Client: A phenylalanine stands out on one helix of this site, between an isoleucine and a serine. The target is a putative PIN-family toxin from a Clostridiaceae toxin-antitoxin system, and I have a 75-residue minibinder.

Target sequence: MEVIVDTNILIDAIFDQLNCEDCWEILHLIRKKDITPIMSKGLLKEYIFIPSKVVINALIKTLNQKGFIDSVVEELMATLYDCYSDVCEMIINNSKIVNVSSRGKFCIEDPEDNKIINLAIDSDCPIIITKNDRHFECVYHKQIKTCTGKQIEIYNPNNFINMMRR

Starting binder: MLDKIPESEKERIQELIKDGKFSVDELEAMVDKALDEFFKNGQNKESKKRFWERFRVILEILIAIVEVILEKAKK

Modelled complex:
Amino acid sequence: MEVIVDTNILIDAIFDQLNCEDCWEILHLIRKKDITPIMSKGLLKEYIFIPSKVVINALIKTLNQKGFIDSVVEELMATLYDCYSDVCEMIINNSKIVNVSSRGKFCIEDPEDNKIINLAIDSDCPIIITKNDRHFECVYHKQIKTCTGKQIEIYNPNNFINMMRR
Amino acid sequence: MLDKIPESEKERIQELIKDGKFSVDELEAMVDKALDEFFKNGQNKESKKRFWERFRVILEILIAIVEVILEKAKK
């Protein structure tokens, strides 16, 4: 089964596992090759940089407070070293890459969401997994479909895992 | 992982950090180049291996920058 996985799934699986056990389970499904993540150039670039931006922003905030670096920043650094590199290698190795030419601007509030919709269109992959499923409701209202006319389906992590268990 | 960074790249990282002006823009250019080559060469095992090797170097550089920023913040 081919799927498009939003970056917030990766972030929560690595950095907030207690609040999103289903995000971690999605990474397990990828590792076992039960699902295949579909990647564009733009999405893979986000995968590379968003965790590091989270750590850098936490460090900058700590510096601006004129204090010692708190335990939250130290925990983020340890997680970056121990876990993120391994997860990214697994995702890169197990993904299918797709060149995206569509440039639709369907969701005005967040240009990054348009990247994911355009990938779904050009890859003919109708399954998007995201924690921000409400951001993608424009897919339904505008009747946005894949390049072969498949209905695009938006899953939050819980709904996706429940669908997979049936 | 940090010991795999080429010495010429270590010197450039140190210079960026020494000024206290940290920038992700140079890392983005390295990533963009690696992504361009990966997507041009198609999806095969050897292309994925070459991309991962470049990505790992970029990650190690990023981690080294974060470590230096963290040490400066402790002082």

Consultant: That is the target's Phe49, which meets the binder's second helix. The third helix runs along target Tyr81, Tyr84 and Ile92. All structures and binding outcomes here come from computation, not measurement.

Client: As a first step, does the binder mutation p.Trp52Phe sacrifice predicted binding strength?

Consultant: No, predicted strength improves greatly, making this the current lead. In the third helix, Trp52 lies against target Cys88, Glu89 and Ile92; phenylalanine trades Cys88 for Asn93. The pose shifts, and binder Arg56 and Lys74 form salt bridges with target Glu89 and Asp70. The smaller ring may let the helix settle more favorably.

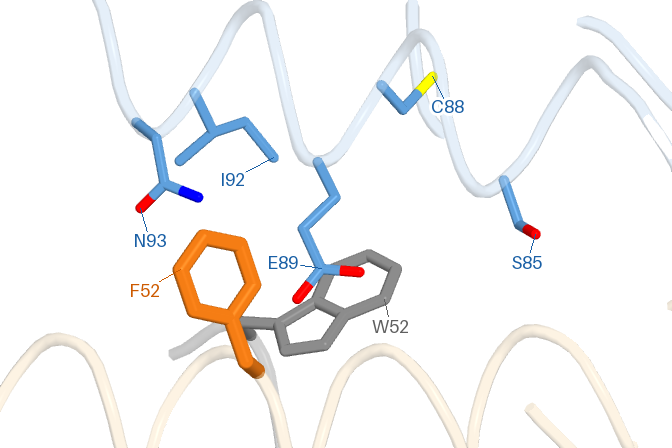
Binder mutation p.Trp52Phe near target Cys88, Glu89, Ile92 and Asn93, with the old side chain gray, the new one orange and target residues blue. In every panel, a dashed line is a polar contact in that particular model; the description keeps to bonds found in a majority of the models.

Client: In what direction, if any, would p.Met1Ser move modelled binding?

Consultant: Sharply downward, so it is discarded. Met1, at the binder's tip, has no lasting target contact, and with serine the complex cannot be placed reliably. The contacts offer no explanation.

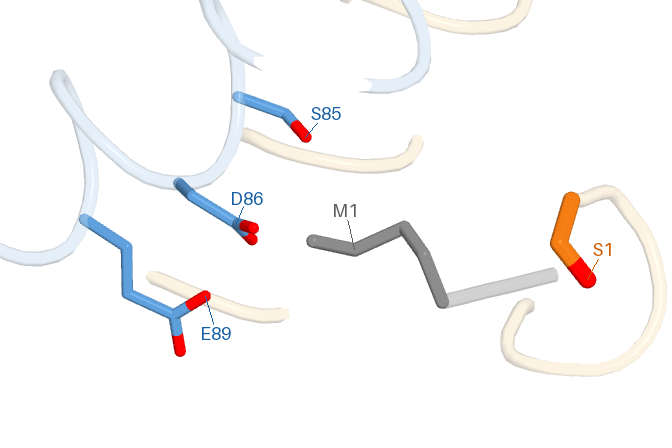
Mutation p.Met1Ser, overlaid on the earlier pose, near target Ser85, Asp86 and Glu89.

Client: Is p.Asp3Met with p.Gln14Lys neutral for predicted binding?

Consultant: No, the pair is predicted to be beneficial, and both join the current lead. Neither position, in the opening loop and first helix respectively, holds a target contact before or after. Elsewhere, binder Phe39 gains packing and a backbone hydrogen bond with target Asn99. Any effect seems indirect, and neither mutation can be credited alone.

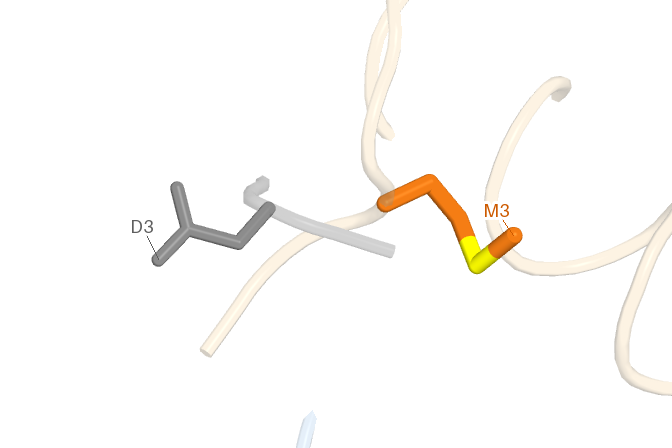
Mutation p.Asp3Met, with the old binder overlaid on the new pose and no target residue near enough to draw.

Client: So if I introduce p.Val66Leu and p.Glu67Leu, does computed binding go down?

Consultant: No, it holds about steady, and the current lead stays. Along the third helix, position 66 moves from target Ile56 and Met77 to Pro51, Ser52 and Val55. Leu67 rests on target Met77, which the glutamate only grazes. Binder Phe39 loses its bond to target Asn99, so gains and losses may cancel.

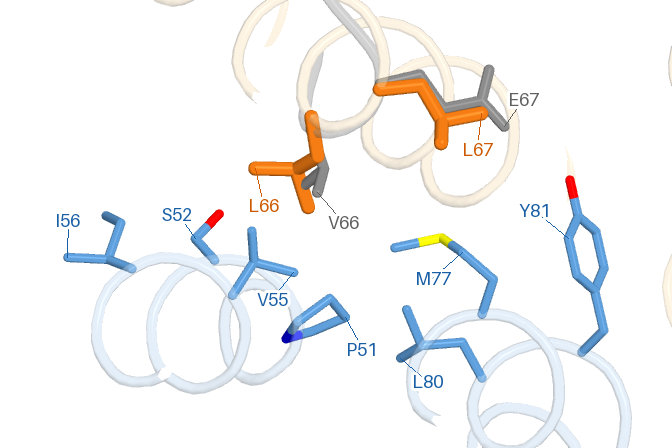
Mutations p.Val66Leu and p.Glu67Leu among target Pro51, Ser52, Val55, Ile56 and Met77.

Client: Does p.Glu60Gln cost any predicted strength?

Consultant: Yes, the prediction weakens, so Glu60 stays. Neither side chain at this third-helix position keeps hold of the target. Binder Phe39 loses target Asn99 and binder Leu62 loses target Tyr84, though other packing appears. Why removing the charge does this is unclear.

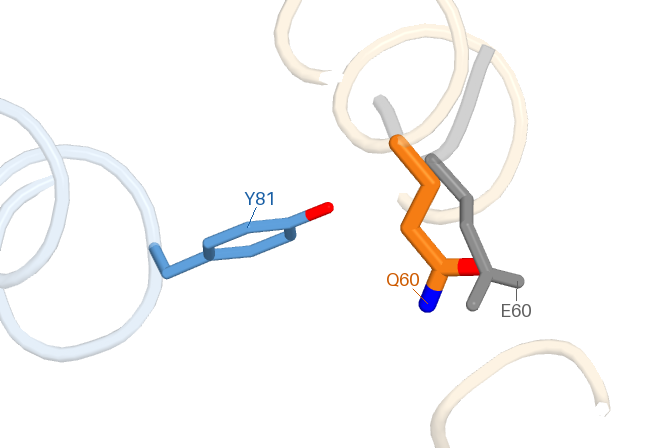
Mutation p.Glu60Gln near target Tyr81.

Client: Which way would p.Gln43Pro with p.Leu62Asn move predicted binding?

Consultant: Far downward, and neither is kept. Gln43, in the loop between the second and third helices, hydrogen-bonds to the target backbone at Ser95 and Ile97. Proline cannot donate such bonds and only leans on Ile97. In the third helix, Leu62 nestles against target Ile48, Phe49 and Tyr84, whereas polar asparagine merely brushes Ser52 and Ile56. Either loss could matter.

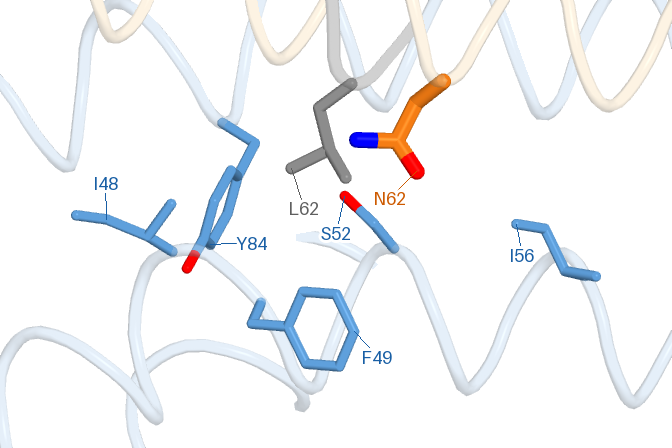
Mutation p.Leu62Asn among target Ile48, Phe49, Ser52, Ile56 and Tyr84.

Client: Is combining p.Glu28Lys and p.Phe55Met neutral for modelled binding?

Consultant: No, it is strongly detrimental in the model, and the current lead stands. Glu28, in the second helix, forms a salt bridge with target Lys45; lysine brings a like charge and just grazes target Phe49. Phe55, in the third helix, spans target Ile48, Glu89 and Ile92, while methionine keeps only Ile48. Lost charge pairing and lost ring surface are both plausible causes.

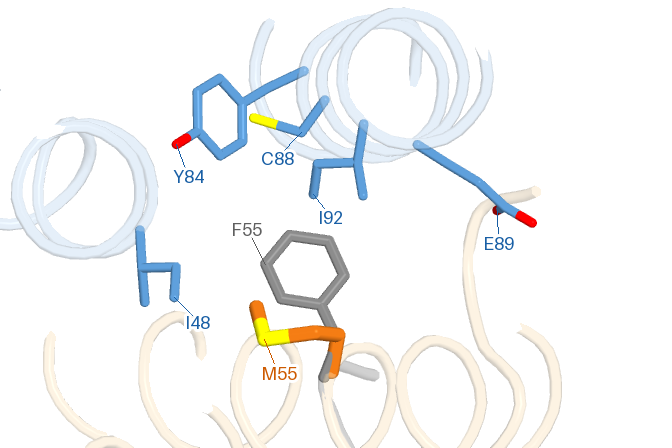
Mutation p.Phe55Met near target Ile48, Glu89 and Ile92.

Client: If I introduce p.Leu62Met alone, does predicted binding go down?

Consultant: Yes, it drops steeply, so Leu62 stays. Methionine leaves target Ile48, Phe49 and Tyr84 for Ser52 and Ile56, much as asparagine does, and binder Phe39 loses part of its grip. Since methionine is also hydrophobic, I infer that leucine's branched shape matters here.

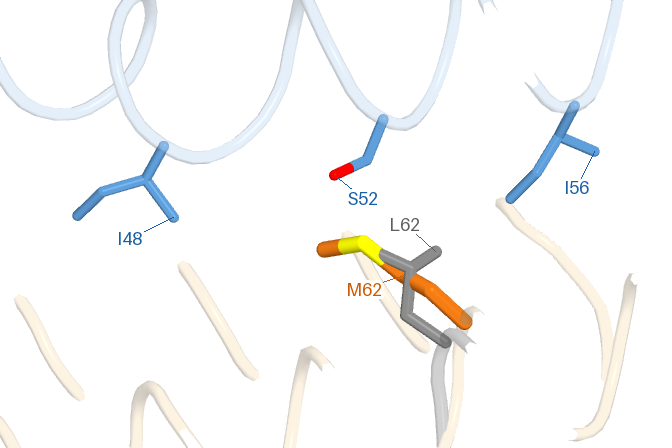
Mutation p.Leu62Met near target Ile48, Ser52 and Ile56, with the old binder overlaid on the new pose.

Client: Do p.Phe39Leu and p.Phe51Tyr together sacrifice computed strength?

Consultant: Yes, computed strength falls, and this step is set aside. Phe39, at the end of the second helix, fits among target Met39, Ser40, Lys41, Leu44 and strand-end residues Ile97 to Asn99. Leucine retains just Lys41 and Ile97. In the third helix, Phe51 rests on target Ile92, but tyrosine only skims it, along with Leu44 and Ile48. Underfilling at 39 is a likely cause, though the added hydroxyl could contribute.

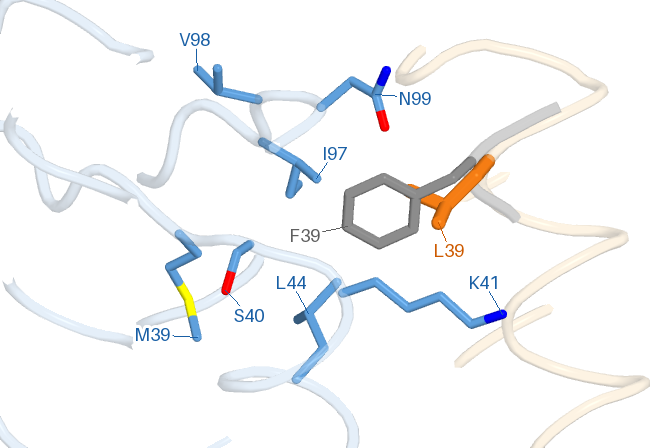
Mutation p.Phe39Leu among target Met39, Lys41, Leu44, Ile97 and Asn99.

Client: In what direction would p.Gln43Tyr take predicted binding?

Consultant: Downward, so Gln43 remains. Tyrosine still hydrogen-bonds to the target backbone, but at Ile92 and Ser95 instead of Ser95 and Ile97, and it loses touch with Lys96. Binder Leu62 and Ile63 also come off target Tyr84. Glutamine's flexible amide, both donor and acceptor, probably suits this stretch of backbone better than a rigid ring.

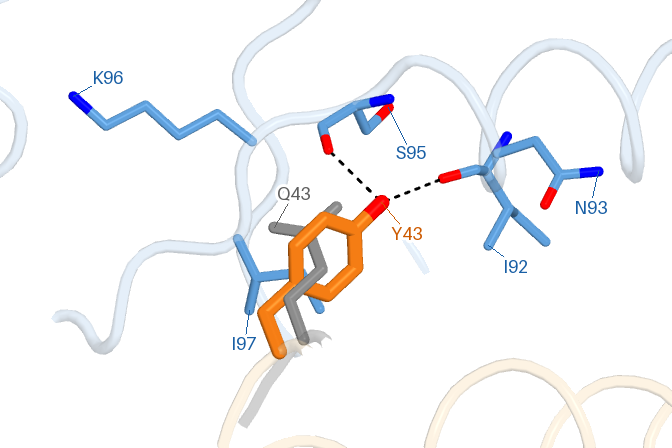
Mutation p.Gln43Tyr beside target Ile92, Ser95, Lys96 and Ile97.

Client: Is p.Arg56Leu with p.Lys74Arg a neutral change for predicted binding?

Consultant: Yes, roughly neutral, and the current lead is unchanged. Leucine gives up Arg56's salt bridge with target Glu89 and finds no steady partner. At the end of the third helix, Lys74 lies on target Phe68 in the current lead, while arginine pairs with target Asp70. One bridge may compensate for the other.

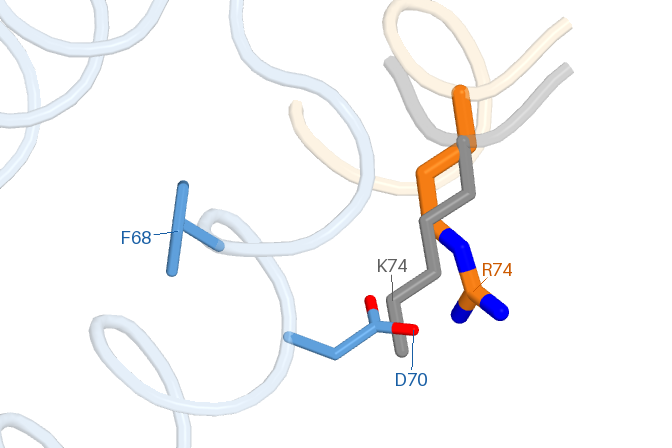
Mutation p.Lys74Arg near target Phe68 and Asp70.

Client: So if I introduce p.Phe38Tyr and p.Leu59Ile, does modelled binding go down?

Consultant: No, it goes up, and both enter the current lead. Phe38, in the second helix, touches target Leu44 and Ile97, and tyrosine keeps only Ile97. Position 59, in the third helix, sits against target Tyr84 with either side chain. Isoleucine's branching might fit that ring better, but the contacts do not explain the gain.

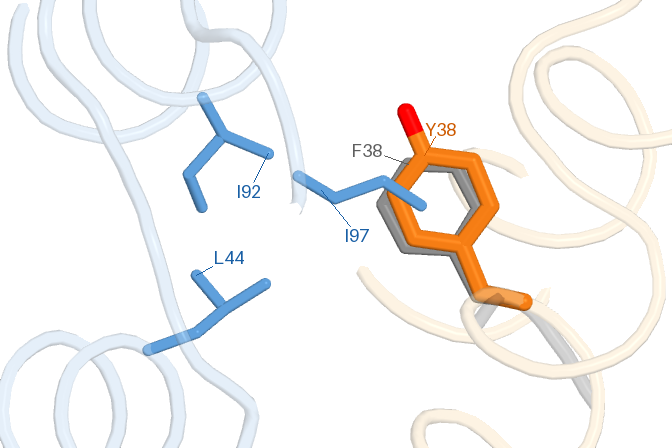
Mutation p.Phe38Tyr near target Leu44, Ile92 and Ile97.

Client: Does reverting with p.Tyr38Phe, alongside p.Lys74Leu, sacrifice predicted strength?

Consultant: No, it is about preserved, and the current lead keeps Tyr38 and Lys74. Phenylalanine adds target Leu44 and Ile92 to Ile97. Leu74 meets target Phe68, where the lysine now has no stable contact, while binder Phe55 loses target Glu89. This hints that the hydroxyl at 38 is dispensable, although Leu74 could be masking a loss.

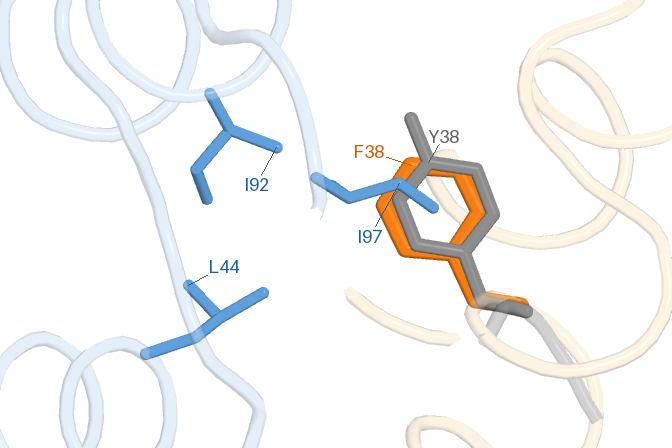
Mutation p.Tyr38Phe near target Leu44, Ile92 and Ile97.

Client: Where would p.Met1Arg with p.Glu67Leu move computed binding?

Consultant: Downward, so neither is adopted. Met1 lightly touches target Glu89 and Glu67 lightly touches target Met77; neither replacement holds a contact. Such faint losses explain little. Both steps that replace Met1 fare worse, but this one does not isolate it.

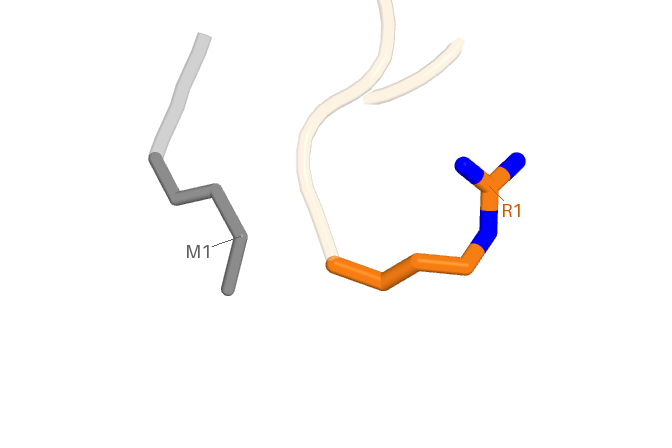
Mutation p.Met1Arg, with the old binder overlaid on the new pose and no target residue within drawing range.

Client: Is p.Ile63Phe neutral as far as predicted binding goes?

Consultant: Yes, essentially neutral, and Ile63 stays. In the third helix, isoleucine meets target Tyr81, while the ring also reaches Met77, Leu80 and Tyr84. Binder Phe55 loses target Glu89. This hydrophobic patch seems to accept extra bulk without rewarding it.

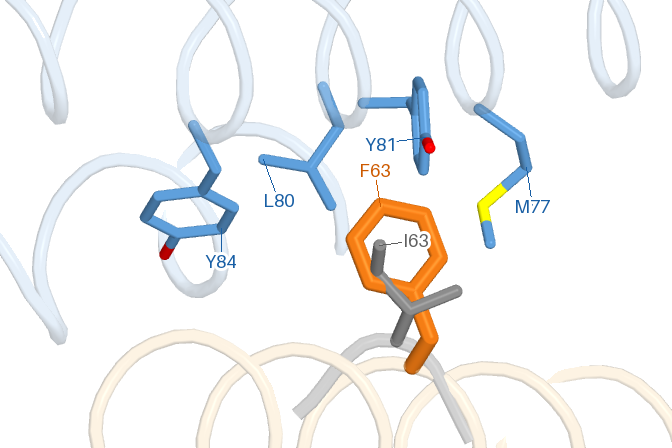
Mutation p.Ile63Phe among target Met77, Leu80, Tyr81 and Tyr84.

Client: If I introduce p.Leu35Phe and p.Glu60Arg, does predicted binding go down?

Consultant: Yes, it drops heavily, and both are discarded. Leu35, in the second helix, tucks against target Lys41, Leu44 and Lys45, while Glu60 has no steady partner. The variant has no dependable pose, so its contacts cannot be read. A ring may crowd position 35, but losing Glu60 is already unfavorable on its own with glutamine.

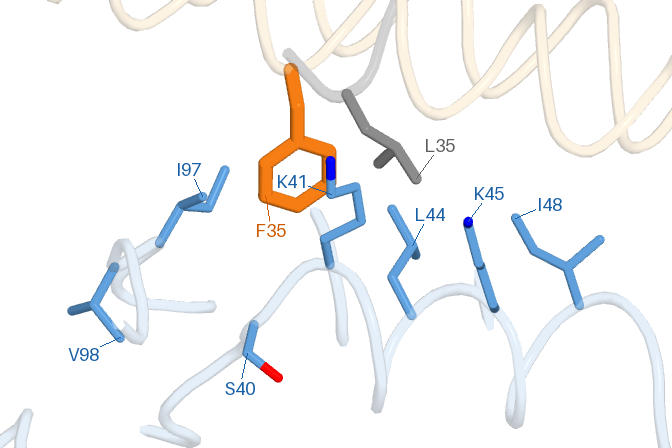
Mutation p.Leu35Phe near target Lys41, Leu44, Lys45 and Ile48.

Client: Which design comes out best overall?

Consultant: The one carrying p.Asp3Met, p.Gln14Lys, p.Phe38Tyr, p.Trp52Phe and p.Leu59Ile. It is predicted to bind far better than the start, with a confidently modelled interface.

Final binder: MLMKIPESEKERIKELIKDGKFSVDELEAMVDKALDEYFKNGQNKESKKRFFERFRVIIEILIAIVEVILEKAKK

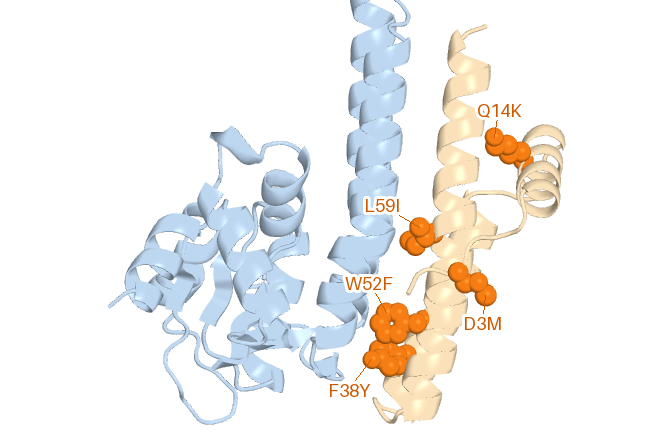
The whole final complex, with the target pale blue, the binder pale orange and side chains that differ from the start as orange spheres.

Client: What does this target want from a binder?

Consultant: The predictions favor well-fitted hydrophobic side chains with polar partners at the edges. The clearest preferences are phenylalanine over tryptophan at binder position 52, against target Glu89, Ile92 and Asn93; leucine at 62, against target Ile48 and Phe49; and glutamine at 43, bonding to the target backbone.

With less certainty, since these change only in pairs, they favor binder Phe39 by target Ile97 to Asn99, Phe55 across target Ile48 and Ile92, and Leu35 against target Leu44. The best model also sets binder Ile59 and Ile63 on target Tyr84 and Tyr81. Its Glu28 and Asp32 pair with target Lys45, Asp36 with target Lys41, and Arg56 with target Glu89.

The predictions argue against methionine or asparagine at binder position 62, tyrosine or proline at 43, and a positive charge facing target Lys45, although the asparagine, proline and charge reversal appear only in pairs. Extra bulk at 63 or 66 brings no clear predicted gain. They also favor leaving binder Met1 and Glu60 alone, even though neither holds a firm target contact.